Mutating an antibody Fv against a Thiorhodospira sibirica DUF167 protein

The target was the DUF167 domain-containing protein from Thiorhodospira sibirica.

Target sequence: MNPNSTATAATPLPPFLVSRDAQMLLYIRVQPRASRDKIAGRFGERLKICITAPPVDGAANEHLLCFIARHCKVARRDVALLQGNSSRDKTIALPVTADFSALLAFA

Starting Fv, with heavy (HC) and light (LC) chains each numbered sequentially: VH: QVQLQQWGAGLLKPSETLSLTCAVYGVSITRSSQYWIRQPPGKGLEWIGEILSNGVTLYNPSLKSRVTISVDTSKNQFSLKLSSVTAADTAVYYCARSLGVKTPSGTIALDIWGQGTMVTVSS VL: DIQMTQSPSSLSASVGDRVTITCRASQSIGIRLNWYQQKPGKAPKLLIYAASRLQSGVPSRFSGSGSGTDFTLTISSLQPEDFATYYCQQTNQIETTFGQGTKLEIK

In silico complex, binder last:
Amino acid sequence: MNPNSTATAATPLPPFLVSRDAQMLLYIRVQPRASRDKIAGRFGERLKICITAPPVDGAANEHLLCFIARHCKVARRDVALLQGNSSRDKTIALPVTADFSALLAFA
Amino acid sequence: QVQLQQWGAGLLKPSETLSLTCAVYGVSITRSSQYWIRQPPGKGLEWIGEILSNGVTLYNPSLKSRVTISVDTSKNQFSLKLSSVTAADTAVYYCARSLGVKTPSGTIALDIWGQGTMVTVSS
Amino acid sequence: DIQMTQSPSSLSASVGDRVTITCRASQSIGIRLNWYQQKPGKAPKLLIYAASRLQSGVPSRFSGSGSGTDFTLTISSLQPEDFATYYCQQTNQIETTFGQGTKLEIK
């Protein structure tokens, strides 16, 4: 059993991860045009994620969602951009069955 | 089996506060999100908001200034308050809950609904 | 927000007919679409979730298909109890929205 996916009842989640039924909501701050793709750590109540893609239109969002899917070991189609289509502050939905260890390293 | 039963006053005057309660039977309210949906007579469905299992609330932006959803875990109940009502708030109000089954796709769907409460705002 | 447009607004059909109802989203929602049935004076009943997955206890004559912006609910052989109003719902955004409904009446 993945302890990160069952830890919500025993261990408080960081503010950037919120359980919502079959989803985990990920609250992030995006920095586009970075020198590399990375998870950069806490940014207030959000997790800062740097991406190399330019900051305009759906290409940057697609790049971000692919990055998140890869680090959380889920298919891209199972990652949704719930809020923040045109904002640096975004809310992402992941299945609760995802691997959250890469994100929880910054809790 | 999981059931939802709802109650509250069905006739209000303008400017009053709508107050509805929904009781959850057969499962703990802390295991999934709880929803409020409304349907004006002869019209479609509108999401009012939801309260997540950890108490976080999400509201329809068009209603956010007037709506409060809260939970009483000791009674396994959740409630809706909608302040400053007008005739436009006349509708059947439903409580609902999402699928409790964890799926690889992270599906959100409303599989269990309360019986509905008709709320009429008169002049 | 994402607008959901159903077609047709109403239709008449006979028992035994194959019926198709469509739902179009104003932007791509992947497969994050549900179908509900509602009879007069009753709460909606979930039929299909994730575009094509049949809810437990729903007869197999109901099926759903589609992805992106165009979705279809099909009833393969209409039964007397299927006369109702049908709604689609997108869950791609936190602000979930429903179609305006399709009323299916006996011919």

All structures and binding changes here were computer predictions rather than bench measurements.

The first trial combined HC p.Ser33Arg (CDR-H1), HC p.Leu52Asp (CDR-H2) and LC p.Ile94Val (CDR-L3). The serine had hydrogen-bonded to target Asp21, the leucine lay against target Arg20, and the isoleucine against target Leu82 and Gln83. The set was predicted to diminish binding sharply, and no reliable complex emerged. Although the new charges looked complementary, arginine may have been too large for the serine's spot.

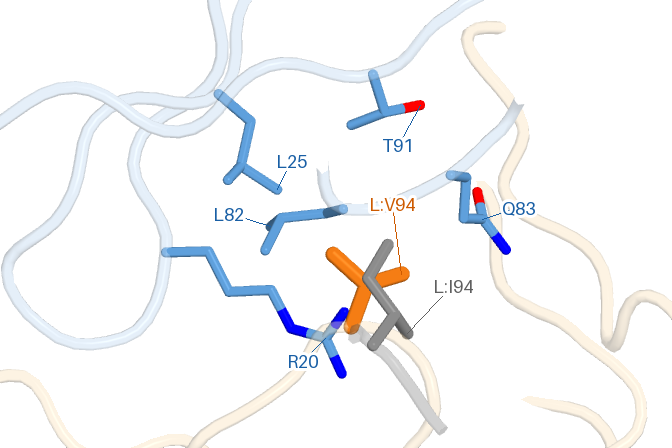
LC p.Ile94Val near target Leu82 and Gln83, with the old side chain gray, the new one orange and target residues blue. Here and below, any dashes link polar atoms that lie close in one sampled model; the text counts only contacts that most of the models share.

Next came HC p.Tyr35Pro in CDR-H1, with HC p.Pro104Ile and HC p.Ile108Asn in CDR-H3. The tyrosine had grazed target Arg20 and Asp21, the proline had grazed target Pro95, and the isoleucine rested on target Asp21 and Gln23. These mutations were predicted to diminish binding. The binder's placement became uncertain, perhaps because adding and removing prolines disturbed its backbone.

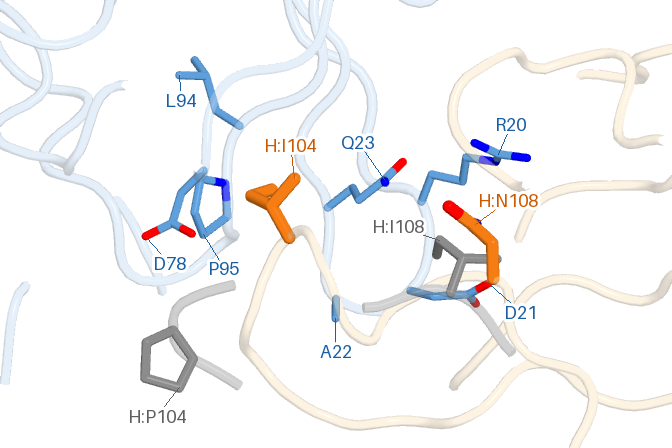
HC p.Pro104Ile and HC p.Ile108Asn overlaid on the earlier pose, near target Asp21, Gln23 and Pro95.

HC p.Ile108Asn returned alongside HC p.Ser98Arg and HC p.Ser105His, all in CDR-H3. HC Ser98 had hydrogen-bonded to target Asp21, while HC Ser105 skimmed target Asp78 and Pro95. The prediction was greatly diminished binding, without a dependable pose. Crowding around target Asp21 or lost isoleucine packing could have been responsible.

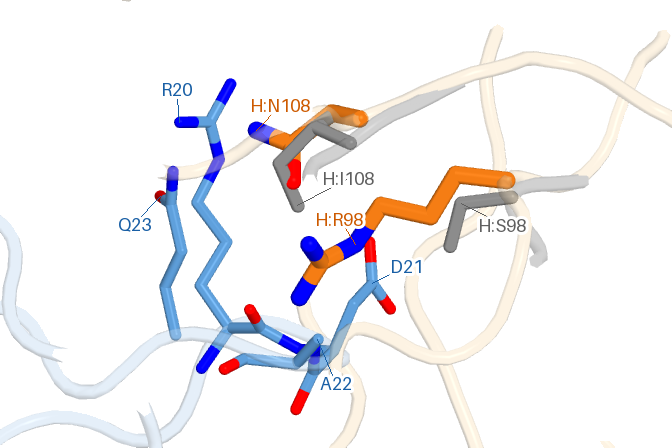
HC p.Ile108Asn and HC p.Ser98Arg overlaid on the earlier pose, near target Asp21 and Gln23.

HC p.Ser33Thr and HC p.Leu52Ile revisited the residues facing target Asp21 and Arg20, respectively. Predicted binding was essentially unchanged, so the starting design remained the baseline. Threonine preserved the hydrogen bonds, presumably because it retains a hydroxyl, and isoleucine reached target Val18 as well as Arg20. HC Ser53 gained a bond to the target Ser19 backbone, while HC Ser98 lost its bond to target Asp21.

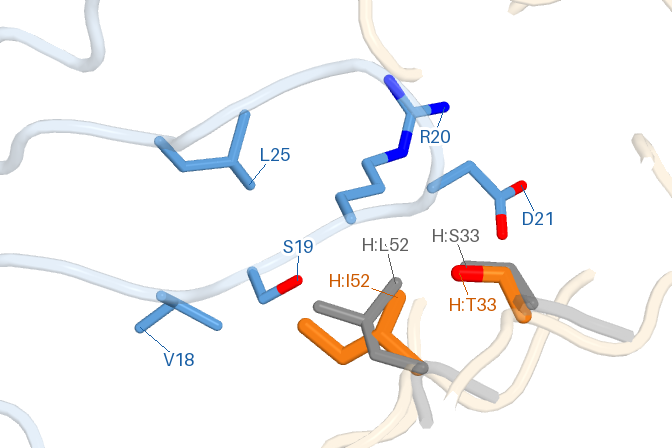
HC p.Leu52Ile and HC p.Ser33Thr beside target Val18, Arg20 and Asp21.

The next trial paired HC p.Gly106Trp (CDR-H3) with LC p.Asn92Trp (CDR-L3). The glycine backbone had hydrogen-bonded to target Gln23, and the asparagine brushed target Ala80 through Leu82. The pair was predicted to diminish binding severely. No convincing complex formed, suggesting that at least one site lacked room for an indole ring.

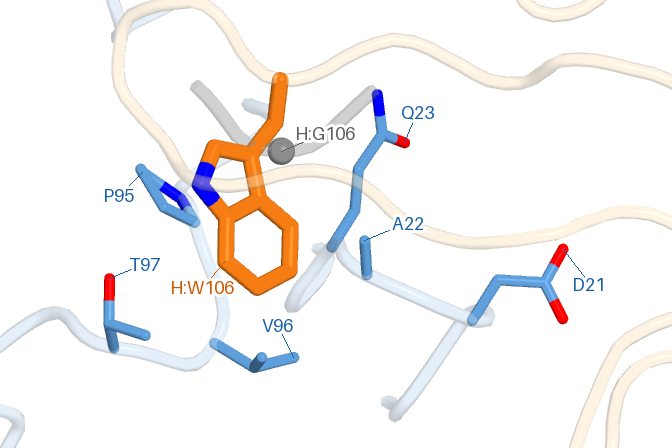
HC p.Gly106Trp overlaid on the earlier pose, near target Ala22, Gln23 and Pro95.

HC p.Gly106Asn was then tried with HC p.Ser32Arg (CDR-H1) and HC p.Val56Ile (CDR-H2), whose original residues only grazed target Asp21 and Val18, respectively. This trial was predicted to boost binding greatly and became the baseline. Asparagine kept the glycine's backbone bond to target Gln23, packed against target Ala22, Gln23 and Pro95, and hydrogen-bonded to the target Asp78 backbone. Isoleucine settled onto target Val18, HC Ser105 bonded to target Asp78, and the arginine stayed peripheral. A compact amide and an extra methyl group probably filled unused space, though their contributions were not separated.

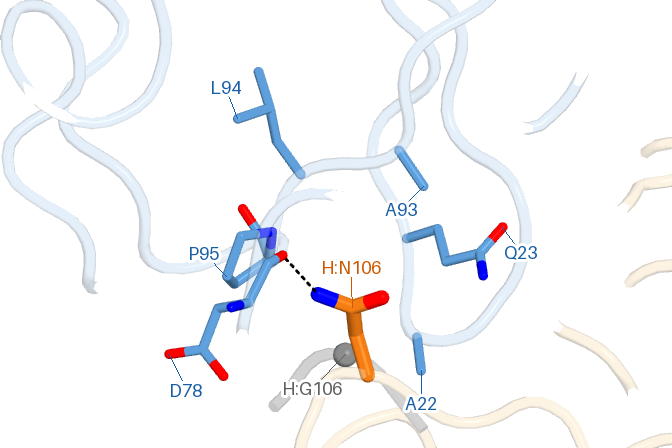
HC p.Gly106Asn among target Ala22, Gln23, Asp78 and Pro95.

HC p.Leu58Phe (CDR-H2) and LC p.Ile94Leu followed. The leucine had made glancing contact with target Arg20 and Tyr27, while the isoleucine packed on target Leu82 and Gln83 and shared a backbone hydrogen bond with that Leu82. A predicted boost in binding carried both mutations forward. Phenylalanine reached target Leu25, plausibly adding hydrophobic burial, and LC Leu94 kept its predecessor's contacts. HC Tyr35 switched its hydrogen bond from target Asp21 to Arg20, while HC Ser105 lost its bond to target Asp78.

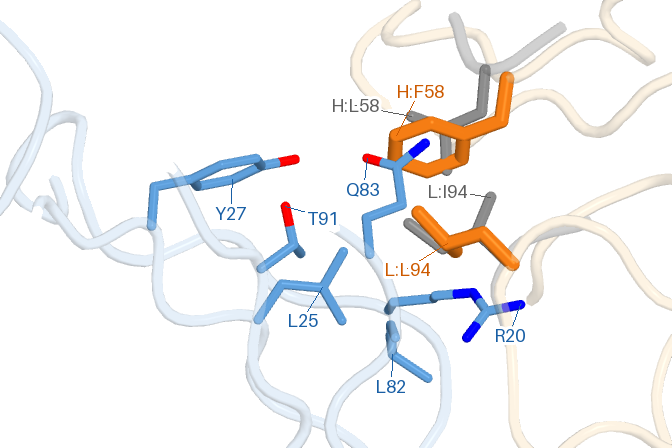
LC p.Ile94Leu and HC p.Leu58Phe near target Leu25, Tyr27, Leu82 and Gln83.

HC p.Asn106Gln was combined with LC p.Arg32Tyr (CDR-L1). The asparagine had sat against target Gln23 and Pro95, and the arginine had bonded to the target Arg77 backbone and packed on target Ala80. Binding was predicted to diminish steeply. The Fv adopted a different pose, with tyrosine against target Leu81, Leu82 and Asn85 and glutamine scarcely engaged. Both original residues may have helped fix the orientation.

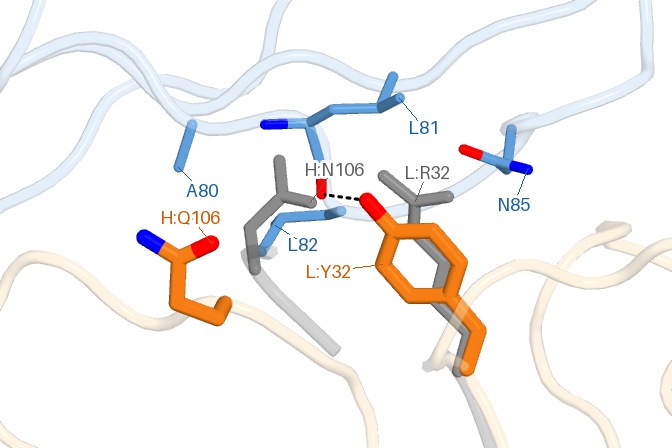
HC p.Asn106Gln and LC p.Arg32Tyr near target Ala80, Leu81, Leu82 and Asn85, with the old binder overlaid on the new pose.

The reversions HC p.Arg32Ser and HC p.Asn106Gly removed an arginine that skimmed target Asp21 and the asparagine lying on target Gln23 and Pro95. Together they were predicted to diminish binding. Glycine retained the backbone bond but not the packing, and HC Ser98 and HC Ser105 lost bonds to target Asp21 and Arg77, respectively. The asparagine seemed the likelier contributor, although attraction between the arginine and the target aspartate could also have mattered.

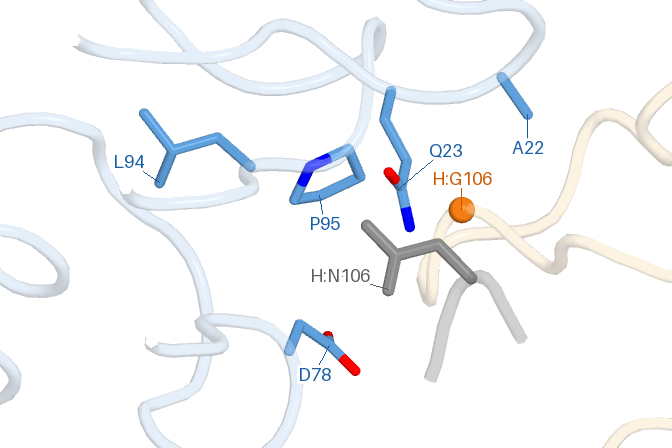
HC p.Asn106Gly beside target Ala22, Gln23 and Pro95.

Another trial joined HC p.Arg32Tyr, HC p.Ile108Lys and LC p.Asn92Met. Of the outgoing residues, only the isoleucine had made substantial contact, with target Asp21 and Gln23. The model predicted heavily diminished binding and could not place the binder reliably. Partly burying a charged lysine may have been costly, even near an aspartate.

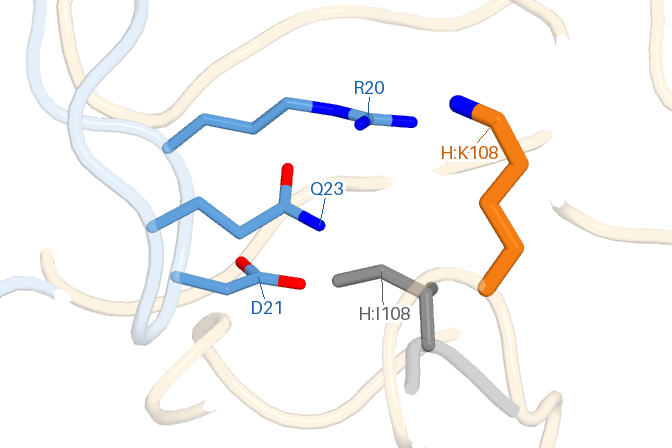
HC p.Ile108Lys overlaid on the earlier pose, near target Arg20, Asp21 and Gln23.

HC p.Thr30Ser and HC p.Arg31Tyr in CDR-H1 accompanied LC p.Leu94Tyr. The threonine had no stable target contact, the arginine brushed target Asp21, and the leucine held target Leu82 and Gln83. This combination was predicted to diminish binding drastically. LC Tyr94 still packed but lost the backbone bond to target Leu82, HC Tyr35 and HC Ser105 lost hydrogen bonds, and HC Glu50 came close to the like-charged target Asp21. The larger ring may have nudged the interface out of alignment.

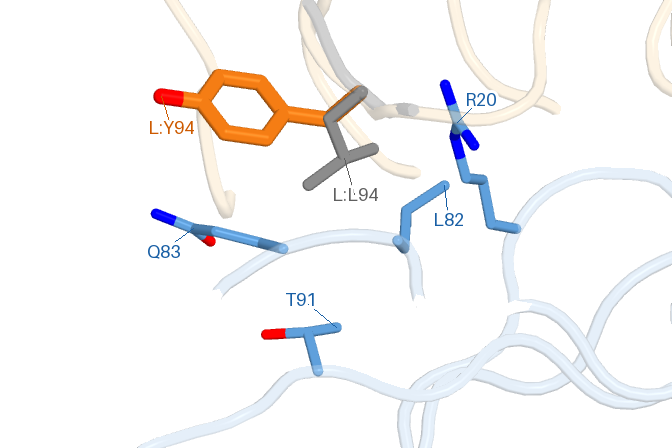
LC p.Leu94Tyr near target Arg20, Leu82 and Gln83.

Then came HC p.Gln34Trp (CDR-H1), HC p.Ile56Arg and LC p.Arg32Lys. The glutamine had no steady target partner, the isoleucine covered target Val18, and the arginine engaged target Arg77 and Ala80. Predicted binding diminished by a wide margin. HC Arg56 traded target Val18 for packing and a hydrogen bond with target Tyr27, while LC Lys32 lost the backbone bond. Lysine probably could not reproduce the reach and geometry of a guanidinium group.

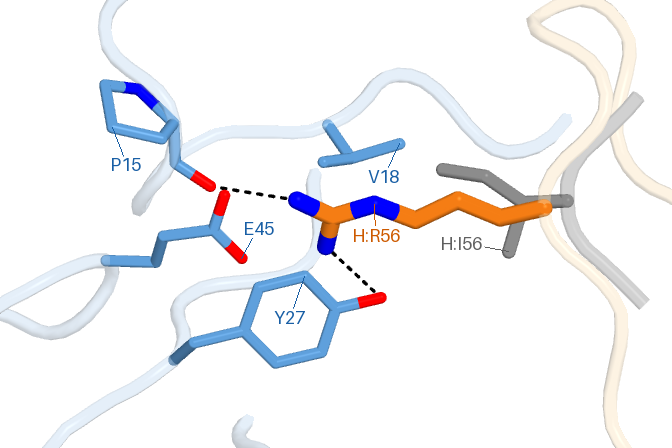
HC p.Ile56Arg near target Val18 and Tyr27.

HC p.Ser33Gly and LC p.Leu94Ile altered residues hydrogen-bonded to target Asp21 and Leu82, respectively. They were predicted to diminish binding strongly. Glycine kept only its backbone bond, and isoleucine packed without bonding to target Leu82, although HC Asn106 gained a bond to the target Leu94 backbone. Since an earlier baseline had accommodated that isoleucine, the missing serine hydroxyl was the stronger suspect.

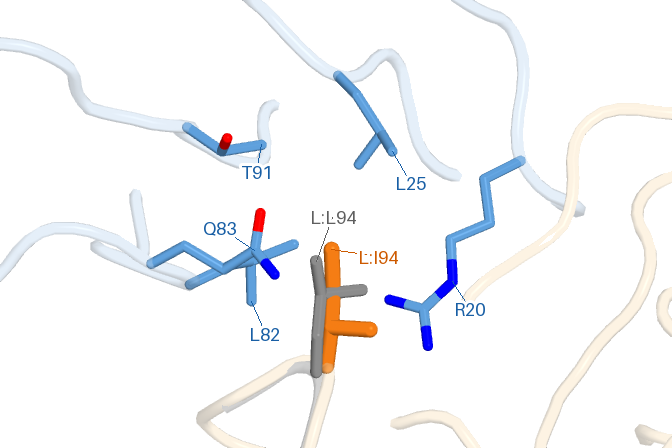
LC p.Leu94Ile beside target Leu82 and Gln83.

HC p.Leu52Phe and HC p.Ile108Leu replaced the side chains resting on target Arg20 and on target Asp21 and Gln23, respectively. The result was a large predicted loss of binding, with no trustworthy pose. Both sites stayed hydrophobic, so shape may have mattered, but no contacts were available to show how.

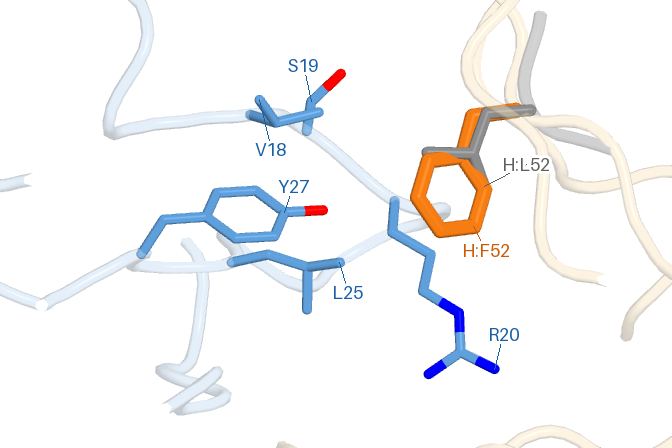
HC p.Leu52Phe near target Val18, Arg20 and Leu25.

HC p.Ser33Ile and HC p.Ser98Asn changed serines bonded to target Asp21, while LC p.Leu94Val shortened the residue on target Leu82 and Gln83. These too were predicted to diminish binding greatly, leaving the pose unresolved. Isoleucine cannot donate a side-chain hydrogen bond, which may have left the aspartate poorly satisfied.

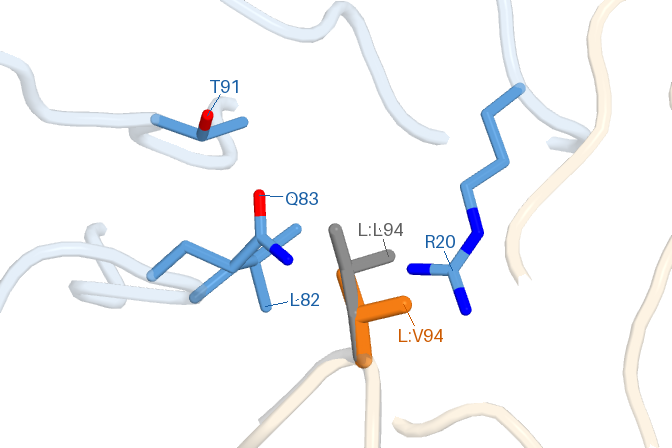
LC p.Leu94Val overlaid on the earlier pose, near target Leu82 and Gln83.

HC p.Gln34Leu was paired with LC p.Gln93Arg (CDR-L3). The HC glutamine had no lasting target contact, and the LC glutamine only brushed target Leu81 and Leu82. The pair was predicted to boost binding and became the baseline. Arginine hydrogen-bonded to the target Leu81 backbone and packed on target Leu82, apparently using both its polar tip and its long aliphatic stem. The leucine stayed off the interface, so any contribution from it was probably indirect.

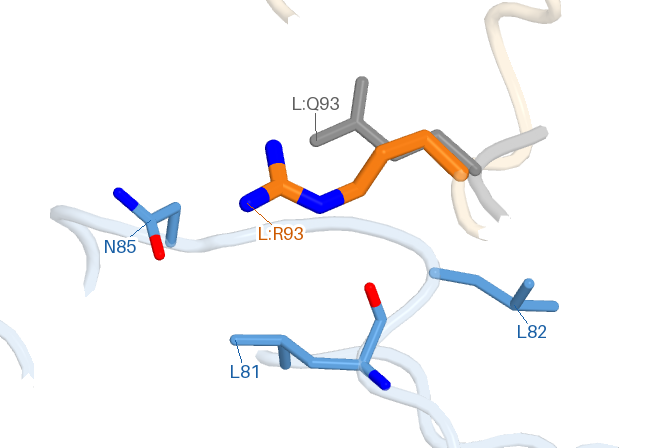
LC p.Gln93Arg beside target Leu81, Leu82 and Asn85.

That baseline was the best design overall, with a confidently modelled interface and a large predicted boost in binding over the start. It carried HC p.Ser32Arg, HC p.Gln34Leu, HC p.Val56Ile, HC p.Leu58Phe, HC p.Gly106Asn, LC p.Gln93Arg and LC p.Ile94Leu.

Final sequence: VH: QVQLQQWGAGLLKPSETLSLTCAVYGVSITRRSLYWIRQPPGKGLEWIGEILSNGITFYNPSLKSRVTISVDTSKNQFSLKLSSVTAADTAVYYCARSLGVKTPSNTIALDIWGQGTMVTVSS VL: DIQMTQSPSSLSASVGDRVTITCRASQSIGIRLNWYQQKPGKAPKLLIYAASRLQSGVPSRFSGSGSGTDFTLTISSLQPEDFATYYCQQTNRLETTFGQGTKLEIK

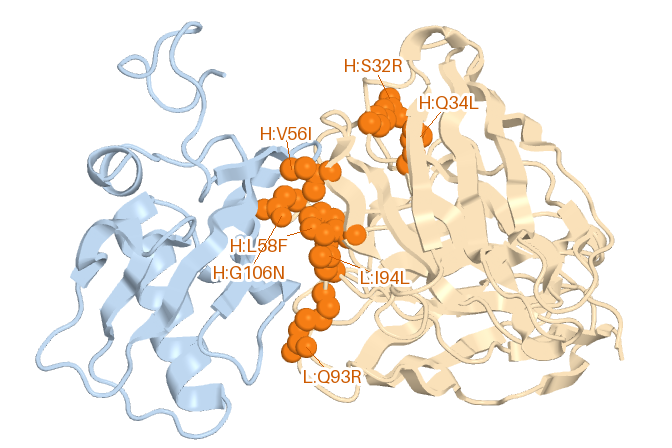
The final complex, with the target pale blue, the binder pale orange and side chains that differ from the start as orange spheres.

The predictions favored small hydroxyl residues at HC 33 and HC 98 for target Asp21, with HC Glu50 forming a salt bridge to target Arg20, HC Tyr35 hydrogen-bonding to it and an aliphatic residue at HC 52 packing on it. Target Val18 and Leu25 suited hydrophobic partners, HC Ile56 and HC Phe58, while target Gln23 and Pro95 suited the compact amide of HC Asn106, with HC Ile108 alongside. The target backbone from Arg77 to Leu82 offered hydrogen bonds to HC Ser105, HC Asn106, LC Arg32, LC Arg93 and LC Leu94.

Because mutations always came in groups, the warnings applied to combinations. The predictions disfavored those that removed the hydroxyls at target Asp21, replaced HC Ile108 or LC Arg32 even conservatively, or put large rings at HC 52, HC 106 or LC 94. They instead favored keeping those anchors and extending side chains that had only just reached the target, as at HC 56, HC 58 and LC 93.